# Editing a nanobody against a RelE/ParE family toxin

An aspartate stood out on one helix of the target, offering its negative charge beside a patch of phenylalanines and histidines. The target was a type II toxin-antitoxin system RelE/ParE family toxin from Aequorivita, possibly a single domain of it, and the binder was a nanobody. All structures and binding changes here were computed, not measured.

Target sequence: MDFNLEFSREADIEFNTIDCFFCAIGVGARFHKDFHLQMMRIQSNPFQFQVRYGDIRIVHLKDFKYSIHYNVVNETITVLRILNQHQSY

Starting nanobody: QVQLVESGGGLVQAGGSLRLSCAASRRTSNIKVRAWFRQAPGKEREFVAKITSSGGTTTYGDSVKGRFTISRDNAEYLVYLQMDSLKPEDTAVYYCAASQYYYASGYDELYDYWGQGTQVTVSS

Co-folded model of the target and the binder:
Amino acid sequence: MDFNLEFSREADIEFNTIDCFFCAIGVGARFHKDFHLQMMRIQSNPFQFQVRYGDIRIVHLKDFKYSIHYNVVNETITVLRILNQHQSY
Amino acid sequence: QVQLVESGGGLVQAGGSLRLSCAASRRTSNIKVRAWFRQAPGKEREFVAKITSSGGTTTYGDSVKGRFTISRDNAEYLVYLQMDSLKPEDTAVYYCAASQYYYASGYDELYDYWGQGTQVTVSS
């Protein structure tokens, strides 16, 4: 079914910072496409990715070392963080 | 269905200011990002600025950073682009755009709604 999609303030800032960085080094379009693909996977079935800590699920980008951290509550998907895969969580 | 209408374009001298407005024809509850793009003759469409509905986060293209300011009213029916310190190279058709995705970027493929554009001409 259709899920409502929201970004936390942290995720909004993180996305724009990362996108700007990859644009500056000439791979912004690739990053954007990879990110959009993972967001489409999340929206099509938000439960396909296992809960990893608390109520949070994680999807890794295919070609970039970043991960999307999200949860699902009452038909709302909230992207909570977008973190470099080398960071502790 | 959302229709976007730009206004406020015109002719202005270099160093001058202009404010563009973008009106949305209906409620924008499913619109998460509003943005401005511009296209000069013979050039690709260029990202100018965006504003998100969640935190009001703003992002600017490098060529306009520090000179242009995107903002919105409380009702979220109107989005503005305040353009200060205008240069001849800012001459373009300016388009208002909107996306249902919070992660819409300066790449236009995720913007589903577009205005018709308004001409801005900056004379030297």

Numbering runs sequentially along each chain and follows no antibody scheme.

At the start, T52 and T57 in the binder's CDR2 loop hydrogen-bonded to that aspartate, target D12. In CDR1, K32 formed a salt bridge with target E6. In CDR3, Y102 lay along the target's L5 to F7 strand, Y103 nestled against target F7, F15, F35, H36 and M39, and Y107 rested on target C23, G28 and A29.

Each candidate was made from the best design so far, the parent, and compared with it.

## T to P at position 57, Y to R at position 102

The predicted affinity conferred by these edits roughly equaled the parent's. Proline lacks threonine's hydroxyl, and binder position 57 lost its hold on target D12. R102 gave up the tyrosine's contacts with target L5 and E6, but kept F7 and formed a salt bridge with D12 as the pose shifted. The gains may have offset the losses, and the parent stayed.

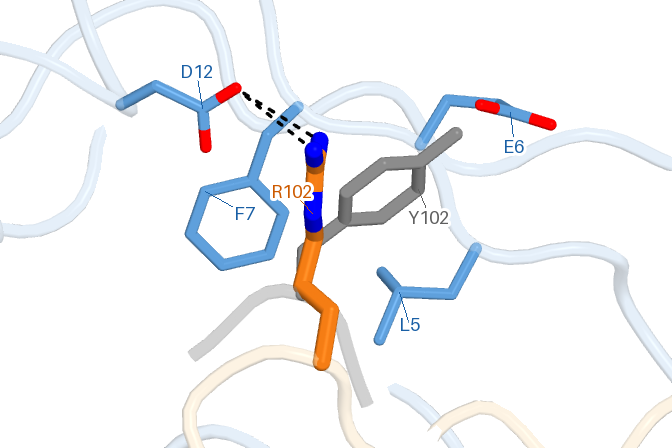
Y to R at position 102 beside target L5, E6, F7 and D12, with the old side chain gray, the new one orange and target residues blue. Only one of the repeated predictions is pictured each time, with dashes for its possible hydrogen bonds; the discussion ignores those that don't recur across predictions.

## N to S at position 30, R to M at 34, S to W at 53, T to S at 57

In silico, this candidate's affinity declined relative to the parent, and it had no reliable pose. Of the replaced residues, only T57 had steadily touched the target, at D12. Serine keeps the hydroxyl but drops a methyl group, which may have cost packing, though the other edits could equally have been responsible.

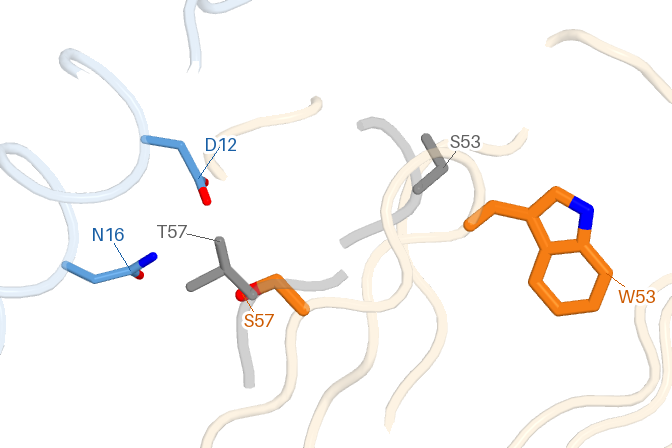
T to S at position 57 and S to W at 53, with target D12 and N16.

## G to D at position 55, Y to G at 102, Y to K at 107

The predicted consequence was weakened binding. The candidate could not be placed with confidence, but it had shed the CDR3 rings that covered the target's strand and its C23, G28 and A29 patch. The new aspartate in CDR2 may also have been repelled by target D12.

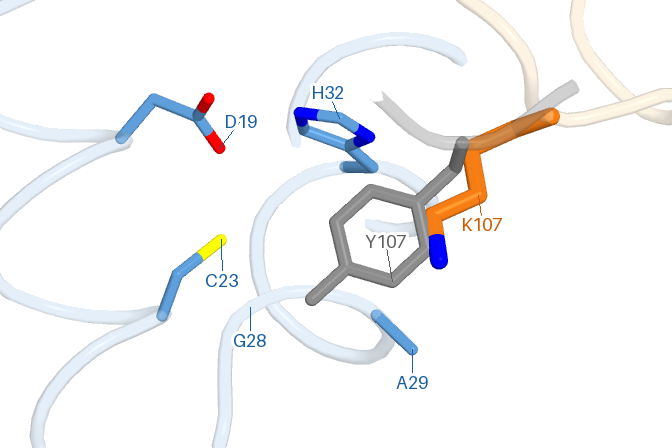
Y to K at position 107, with target D19, C23, G28, A29 and H32.

## S to H at position 54, G to S at 55

Modelled binding under these edits improved, and the candidate became the parent. The old CDR2 residues had only grazed target F7 and R9. Now H54 packed against R9 and made a backbone hydrogen bond with it, while S55 bonded to target D12 through both backbone and side chain. This closer fit apparently outweighed the loss of hydrogen bonds from binder T57 to target D12 and from binder S105 to target H32.

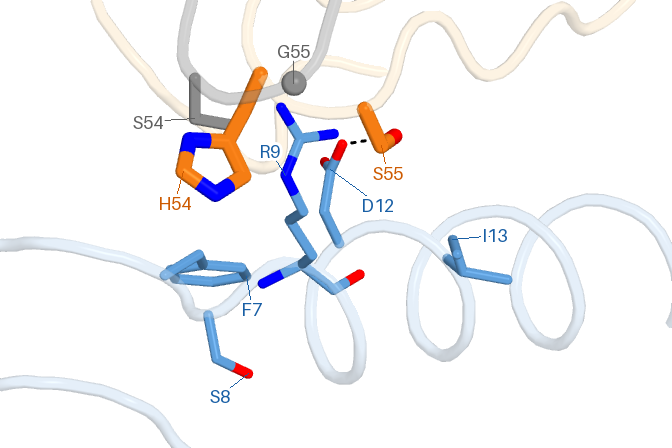
S to H at position 54 and G to S at 55, with target F7, S8, R9, D12 and I13.

## T to S at position 59, Y to K at 103, A to L at 104, L to F at 110

The predicted effect of these edits was much weaker binding, and no dependable pose emerged. Binder Y103 had filled the target's largely hydrophobic patch, where a charged lysine would be costly to bury. That made it a natural suspect, although enlarging A104 near target F15 or L110 against target H32 could also have caused crowding.

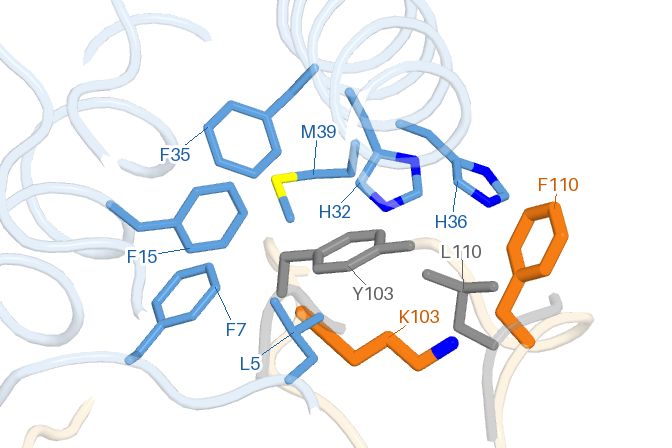
Y to K at position 103 and L to F at 110, laid onto the earlier design's pose, with target L5, F7, F15, H32, F35, H36 and M39.

## T to S at position 52, S to Y at 105, G to N at 106

The computed affinity conferred by these edits trailed the parent's by a wide margin, with the pose left uncertain. Binder T52 had bonded to target D12, which serine could in principle still do. In CDR3, tyrosine may have been too large where S105 skimmed target D19 and H32, and losing G106 may have restricted the loop's backbone.

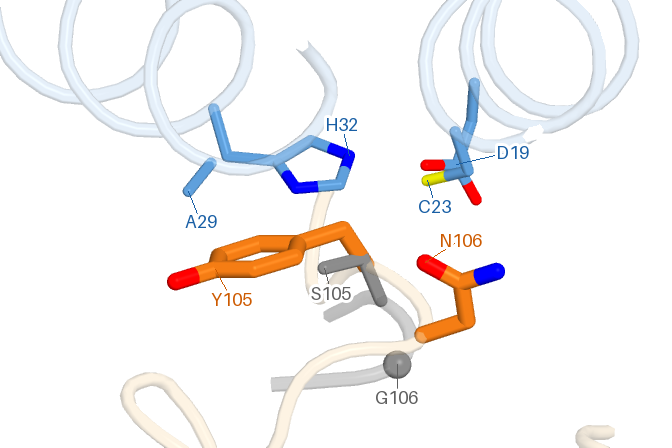
S to Y at position 105 and G to N at 106, with target D19, C23, A29 and H32.

## S to A at position 105

In silico, this candidate's affinity improved over the parent, and the edit was carried forward. Alanine brushed target D19 and H32, as serine had, and also F15. The serine hydroxyl had no steady partner in the parent, so a small nonpolar group probably suited the spot better. Nearby, binder Y107 gained a hydrogen bond to the backbone of target G28 while leaving C23.

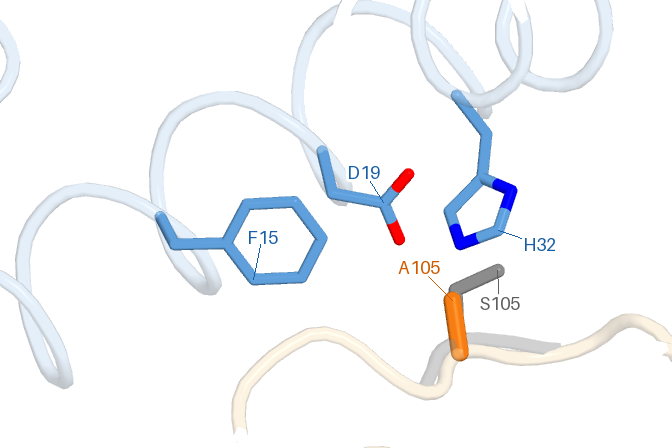
S to A at position 105, with target F15, D19 and H32.

## L to F at position 110

The predicted consequence of this lone edit was greatly weakened binding. Binder L110 had packed against target H32 and H36. A rigid phenyl ring may not have fitted there in this parent, but without a trustworthy pose the cause remained unclear.

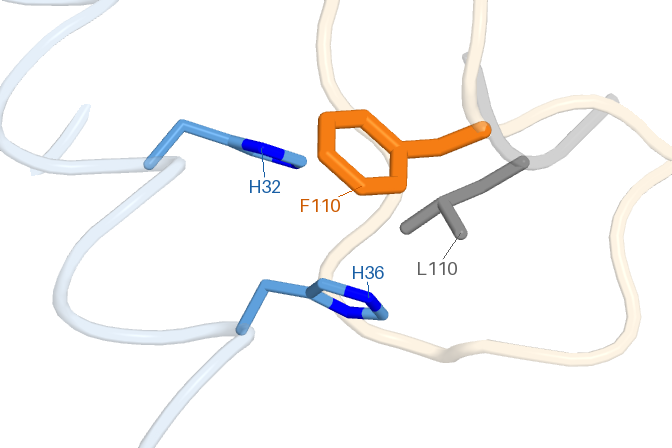
L to F at position 110, with target H32 and H36.

## T to N at position 57, E to Y at 109

Modelled binding under these edits was severely impaired. N57 traded threonine's packing on target N16 for a hydrogen bond to D12, and Y109 bonded to target H32, which the glutamate had hardly reached. However, binder H54 and S55 lost contacts with target R9. The new bonds may have come at the expense of CDR2's fit.

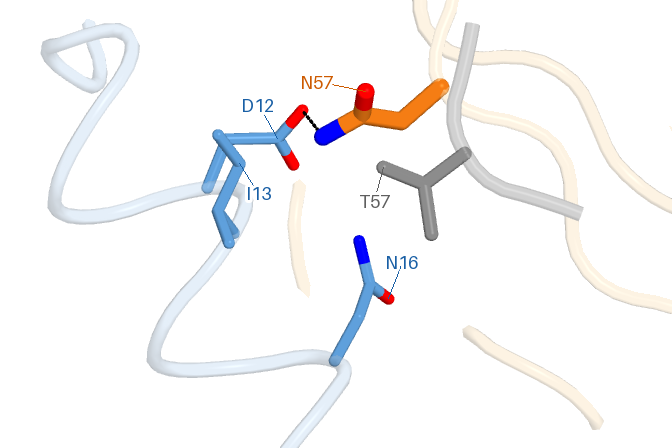
T to N at position 57, with target D12, I13 and N16.

## H to S at position 54, S to G at 55, T to S at 57, Y to R at 101

These edits were expected to make binding much weaker, and the candidate found no convincing pose. Reverting positions 54 and 55 removed side chains that had gripped target R9 and D12, a plausible part of the loss. Binder T57 had packed on target N16, whereas Y101 had made no lasting contact.

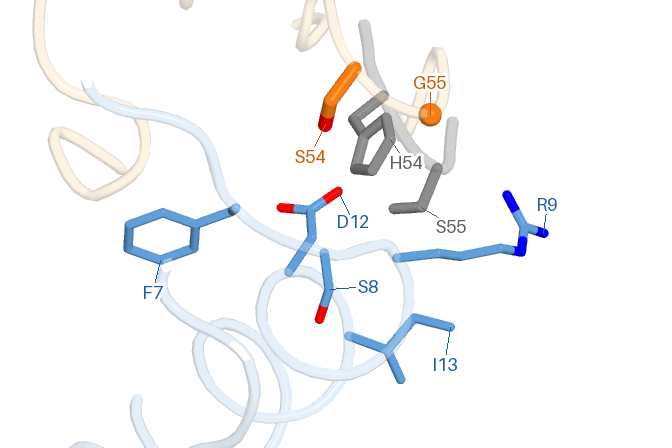
H to S at position 54 and S to G at 55, with target F7, S8, R9, D12 and I13.

## S to N at position 55, Y to I at 103, A to F at 105, Y to F at 107

The predicted affinity conferred by this set fell far short of the parent's. The nanobody bound in a different pose, with N55 away from target D12 and F105 against target H32. I103 covered only part of the hydrophobic patch, while F107 left target G28 and A29 for F35, H36 and M39. Neither I103 nor F107 had a hydroxyl to supply the tyrosines' side-chain hydrogen bonds, which may have helped set the original orientation.

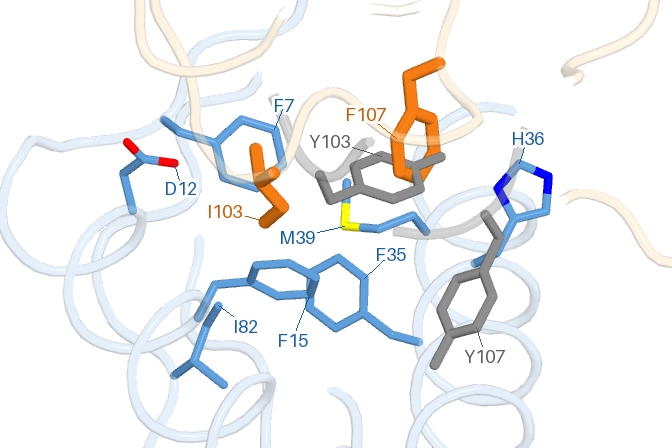
Y to I at position 103 and Y to F at 107, with target F7, D12, F15, F35, H36, M39 and I82.

## H to M at position 54, S to R at 55, T to M at 59, Y to T at 103

In silico, affinity declined sharply relative to the parent, and the pose was unresolved. Threonine was probably too short to span the patch that binder Y103 had covered. The edits also disturbed CDR2, putting a long, positive arginine where serine had sat snugly among target R9, D12 and I13.

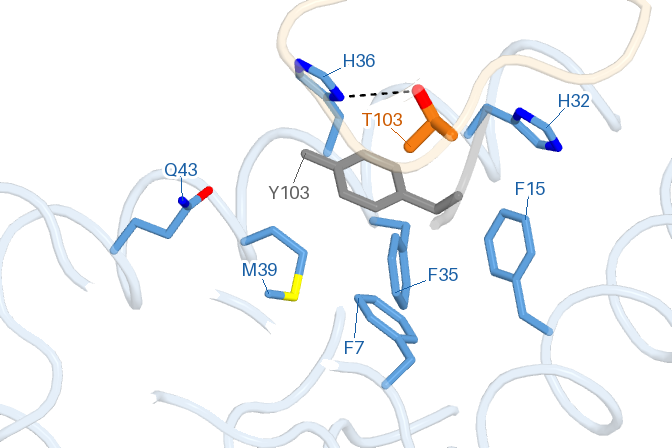
Y to T at position 103, with target F7, F15, H32, F35, H36, M39 and Q43.

## H to S at position 54, S to Y at 55, T to Q at 57, E to H at 109

The computed consequence was much weaker binding. S54 bonded to target E6, Y55 lay on target S8 and R9, and Q57 packed on target D12, while H109 made no steady contact. Position 55 no longer bonded to D12, and binder Y107 let go of target A29. The bulkier CDR2 may have unsettled the wider interface.

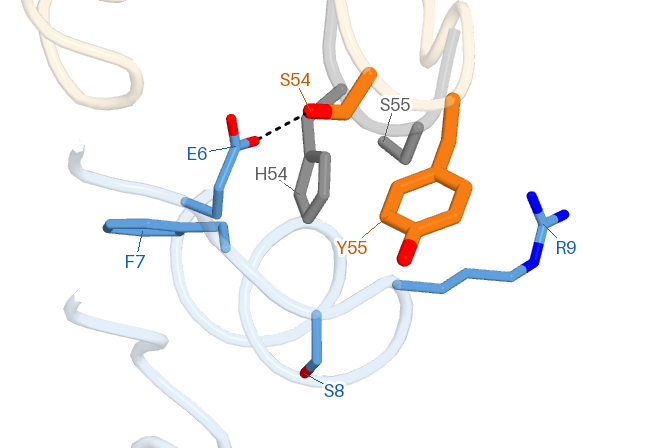
S to Y at position 55 and H to S at 54, with the old binder laid onto the new pose beside target E6, F7, S8 and R9.

## H to Y at position 54, Y to I at 102, Y to R at 103, Y to E at 107

Predicted binding under these edits was badly impaired, with no credible pose. The CDR3 tyrosines had spanned the site from target E6 to A29. Replacing their rings, with charges at 103 and 107, probably sacrificed both packing and hydrogen bonds, though no single edit could be blamed.

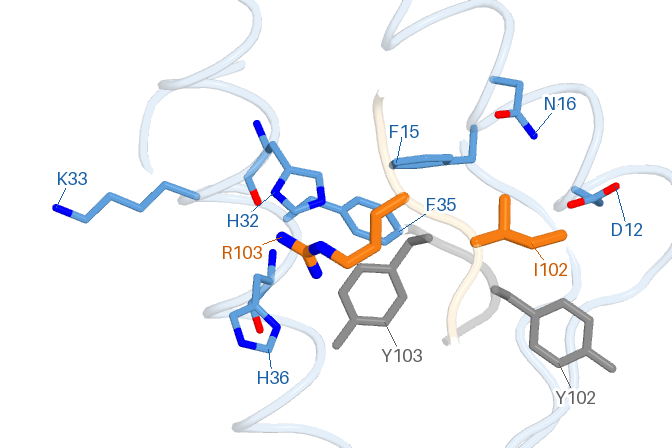
Y to R at position 103 and Y to I at 102, laid onto the earlier design's pose, with target D12, F15, N16, H32, K33, F35 and H36.

## T to I at position 59, E to F at 109

The expected effect of this pair was far weaker binding. F109 packed against target H32 and K33, while I59 lost threonine's light touch on target N16. Binder T52, H54 and S55 also lost contacts with target D12 or R9. As with tyrosine, a ring at 109 accompanied a loosened CDR2, though neither was tested alone.

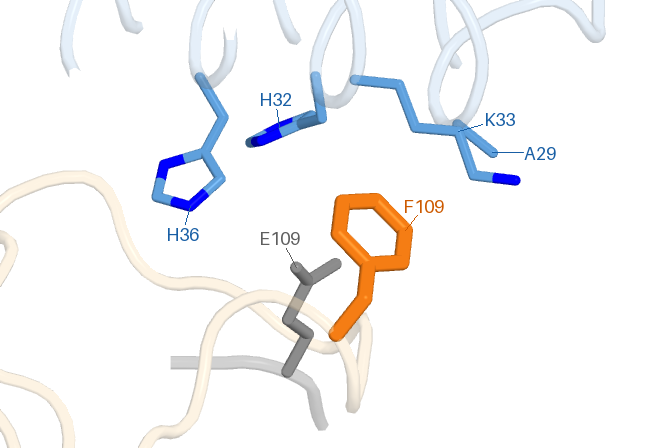
E to F at position 109, with target A29, H32, K33 and H36.

## H to N at position 54, T to L at 59, D to E at 108, L to F at 110

The modelled affinity conferred by these edits exceeded the parent's, and all were carried forward. N54 left target R9 and D12 but bonded to E6 and kept a bond to the F7 backbone. L59 packed on target N16, which threonine had only brushed, and E108 stayed out of contact. Binder K32 and K50 formed salt bridges with target E6 and D12 respectively, perhaps compensating as T52 and S55 lost their bonds to D12.

F110 packed on target H32 and H36, as leucine had. This same edit had sharply lowered predicted affinity on its own, so its effect evidently depended on the accompanying edits.

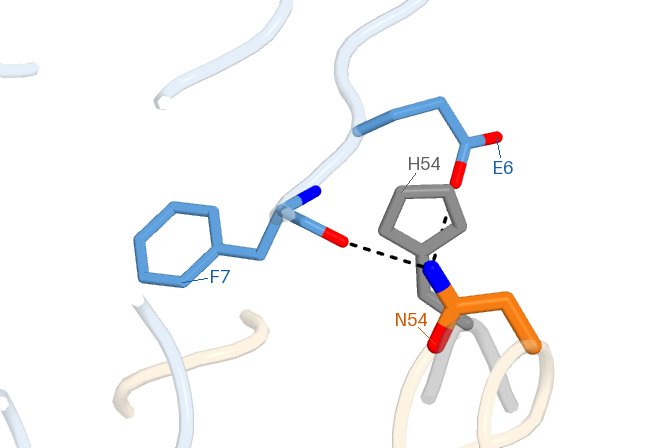
H to N at position 54, with the old binder laid onto the new pose beside target E6 and F7.

## K to Y at position 32, N to F at 54

In silico, this candidate's affinity dropped far below the parent's, and it could not be reliably positioned. Binder K32 and N54 had both engaged target E6 and the adjoining strand backbone. Aromatic replacements removed a positive charge and an amide, probably leaving that polar edge poorly matched.

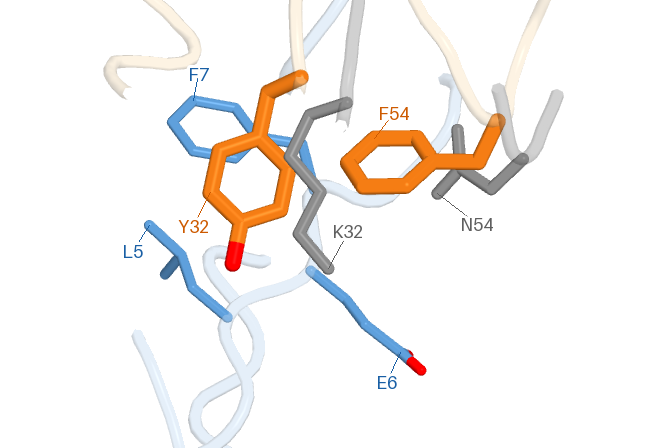
N to F at position 54 and K to Y at 32, with target L5, E6 and F7.

## N to S at position 54, L to T at 59, A to S at 105

The predicted consequence of restoring these starting residues was greatly weakened binding. S54 left the target's strand to bond with D12, and S105 bonded to target D19. Binder T52 and S55 also regained bonds to D12, but K50 lost its salt bridge there, and position 59 lost its packing on target N16. The new hydrogen bonds apparently did not repay those losses.

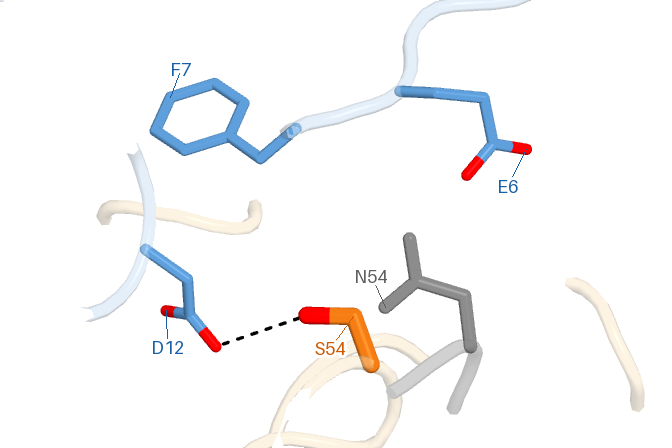
N to S at position 54, with target E6, F7 and D12.

## N to D at position 30, S to W at 53, Y to K at 101

Computed binding under these edits improved, and the candidate replaced the parent. Neither D30 nor W53 steadily touched the target, and K101 only grazed target H36, where tyrosine had packed. Binder T52 regained its hold on target D12, while N54 lost its bonds to the strand. These contacts did not explain the gain, which may have been indirect.

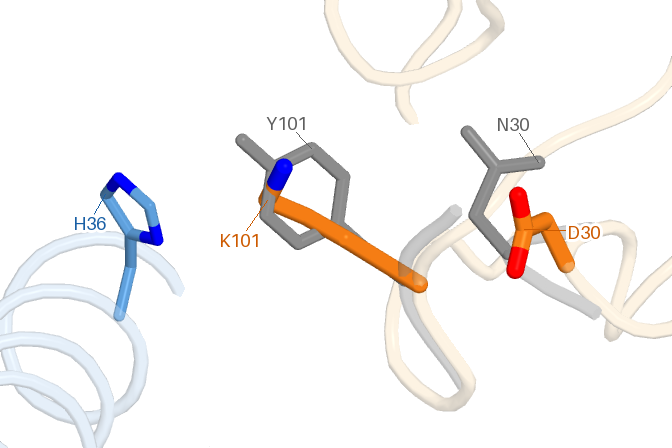
Y to K at position 101 and N to D at 30, with target H36.

## The resulting design

That candidate was the best overall, with a confidently modelled interface and predicted binding far stronger than at the start. It carried D30, W53, N54, S55, L59, K101, A105, E108 and F110.

Final nanobody: QVQLVESGGGLVQAGGSLRLSCAASRRTSDIKVRAWFRQAPGKEREFVAKITWNSGTTLYGDSVKGRFTISRDNAEYLVYLQMDSLKPEDTAVYYCAASQKYYAAGYEEFYDYWGQGTQVTVSS

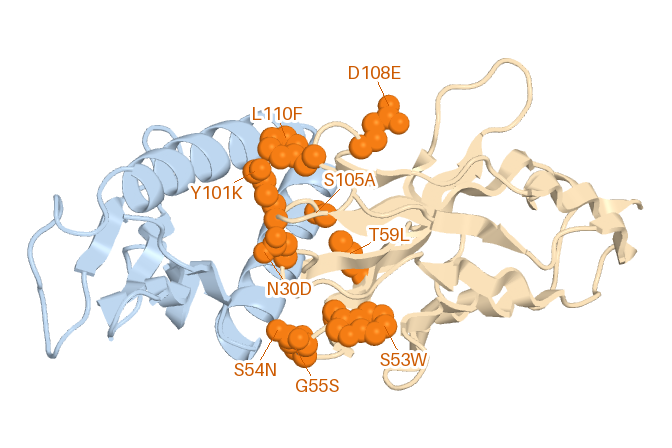
The whole final complex, with the target pale blue, the binder pale orange and side chains that differ from the start as orange spheres.

## What this target wants

The predictions favored an aromatic anchor in CDR3. Binder Y103 covered target F7, F15, H32, F35, H36 and M39 and hydrogen-bonded to H36. Y107 packed around target D19, G28 and H32, bonding to D19 and the G28 backbone. Every candidate that replaced either tyrosine fared worse, although each carried other edits too. Y102 lined target E6 and F7, but arginine was tolerated there in an early candidate.

The target's acids were best met by lysines and small hydroxyl side chains: binder K32 for target E6, and binder K50, T52, S55 and T57 around target D12. The predictions also favored a small alanine at binder position 105 and, in combination with other edits, leucine at 59 against target N16. At 110, leucine or phenylalanine covered target H32 and H36, but phenylalanine succeeded only in company.

The results argued against charged or smaller residues at binder positions 103 and 107, bulk at 55 and 105, and rings at 109. They also warned against judging an edit by its new contacts alone, since a local gain often came with a looser grip elsewhere.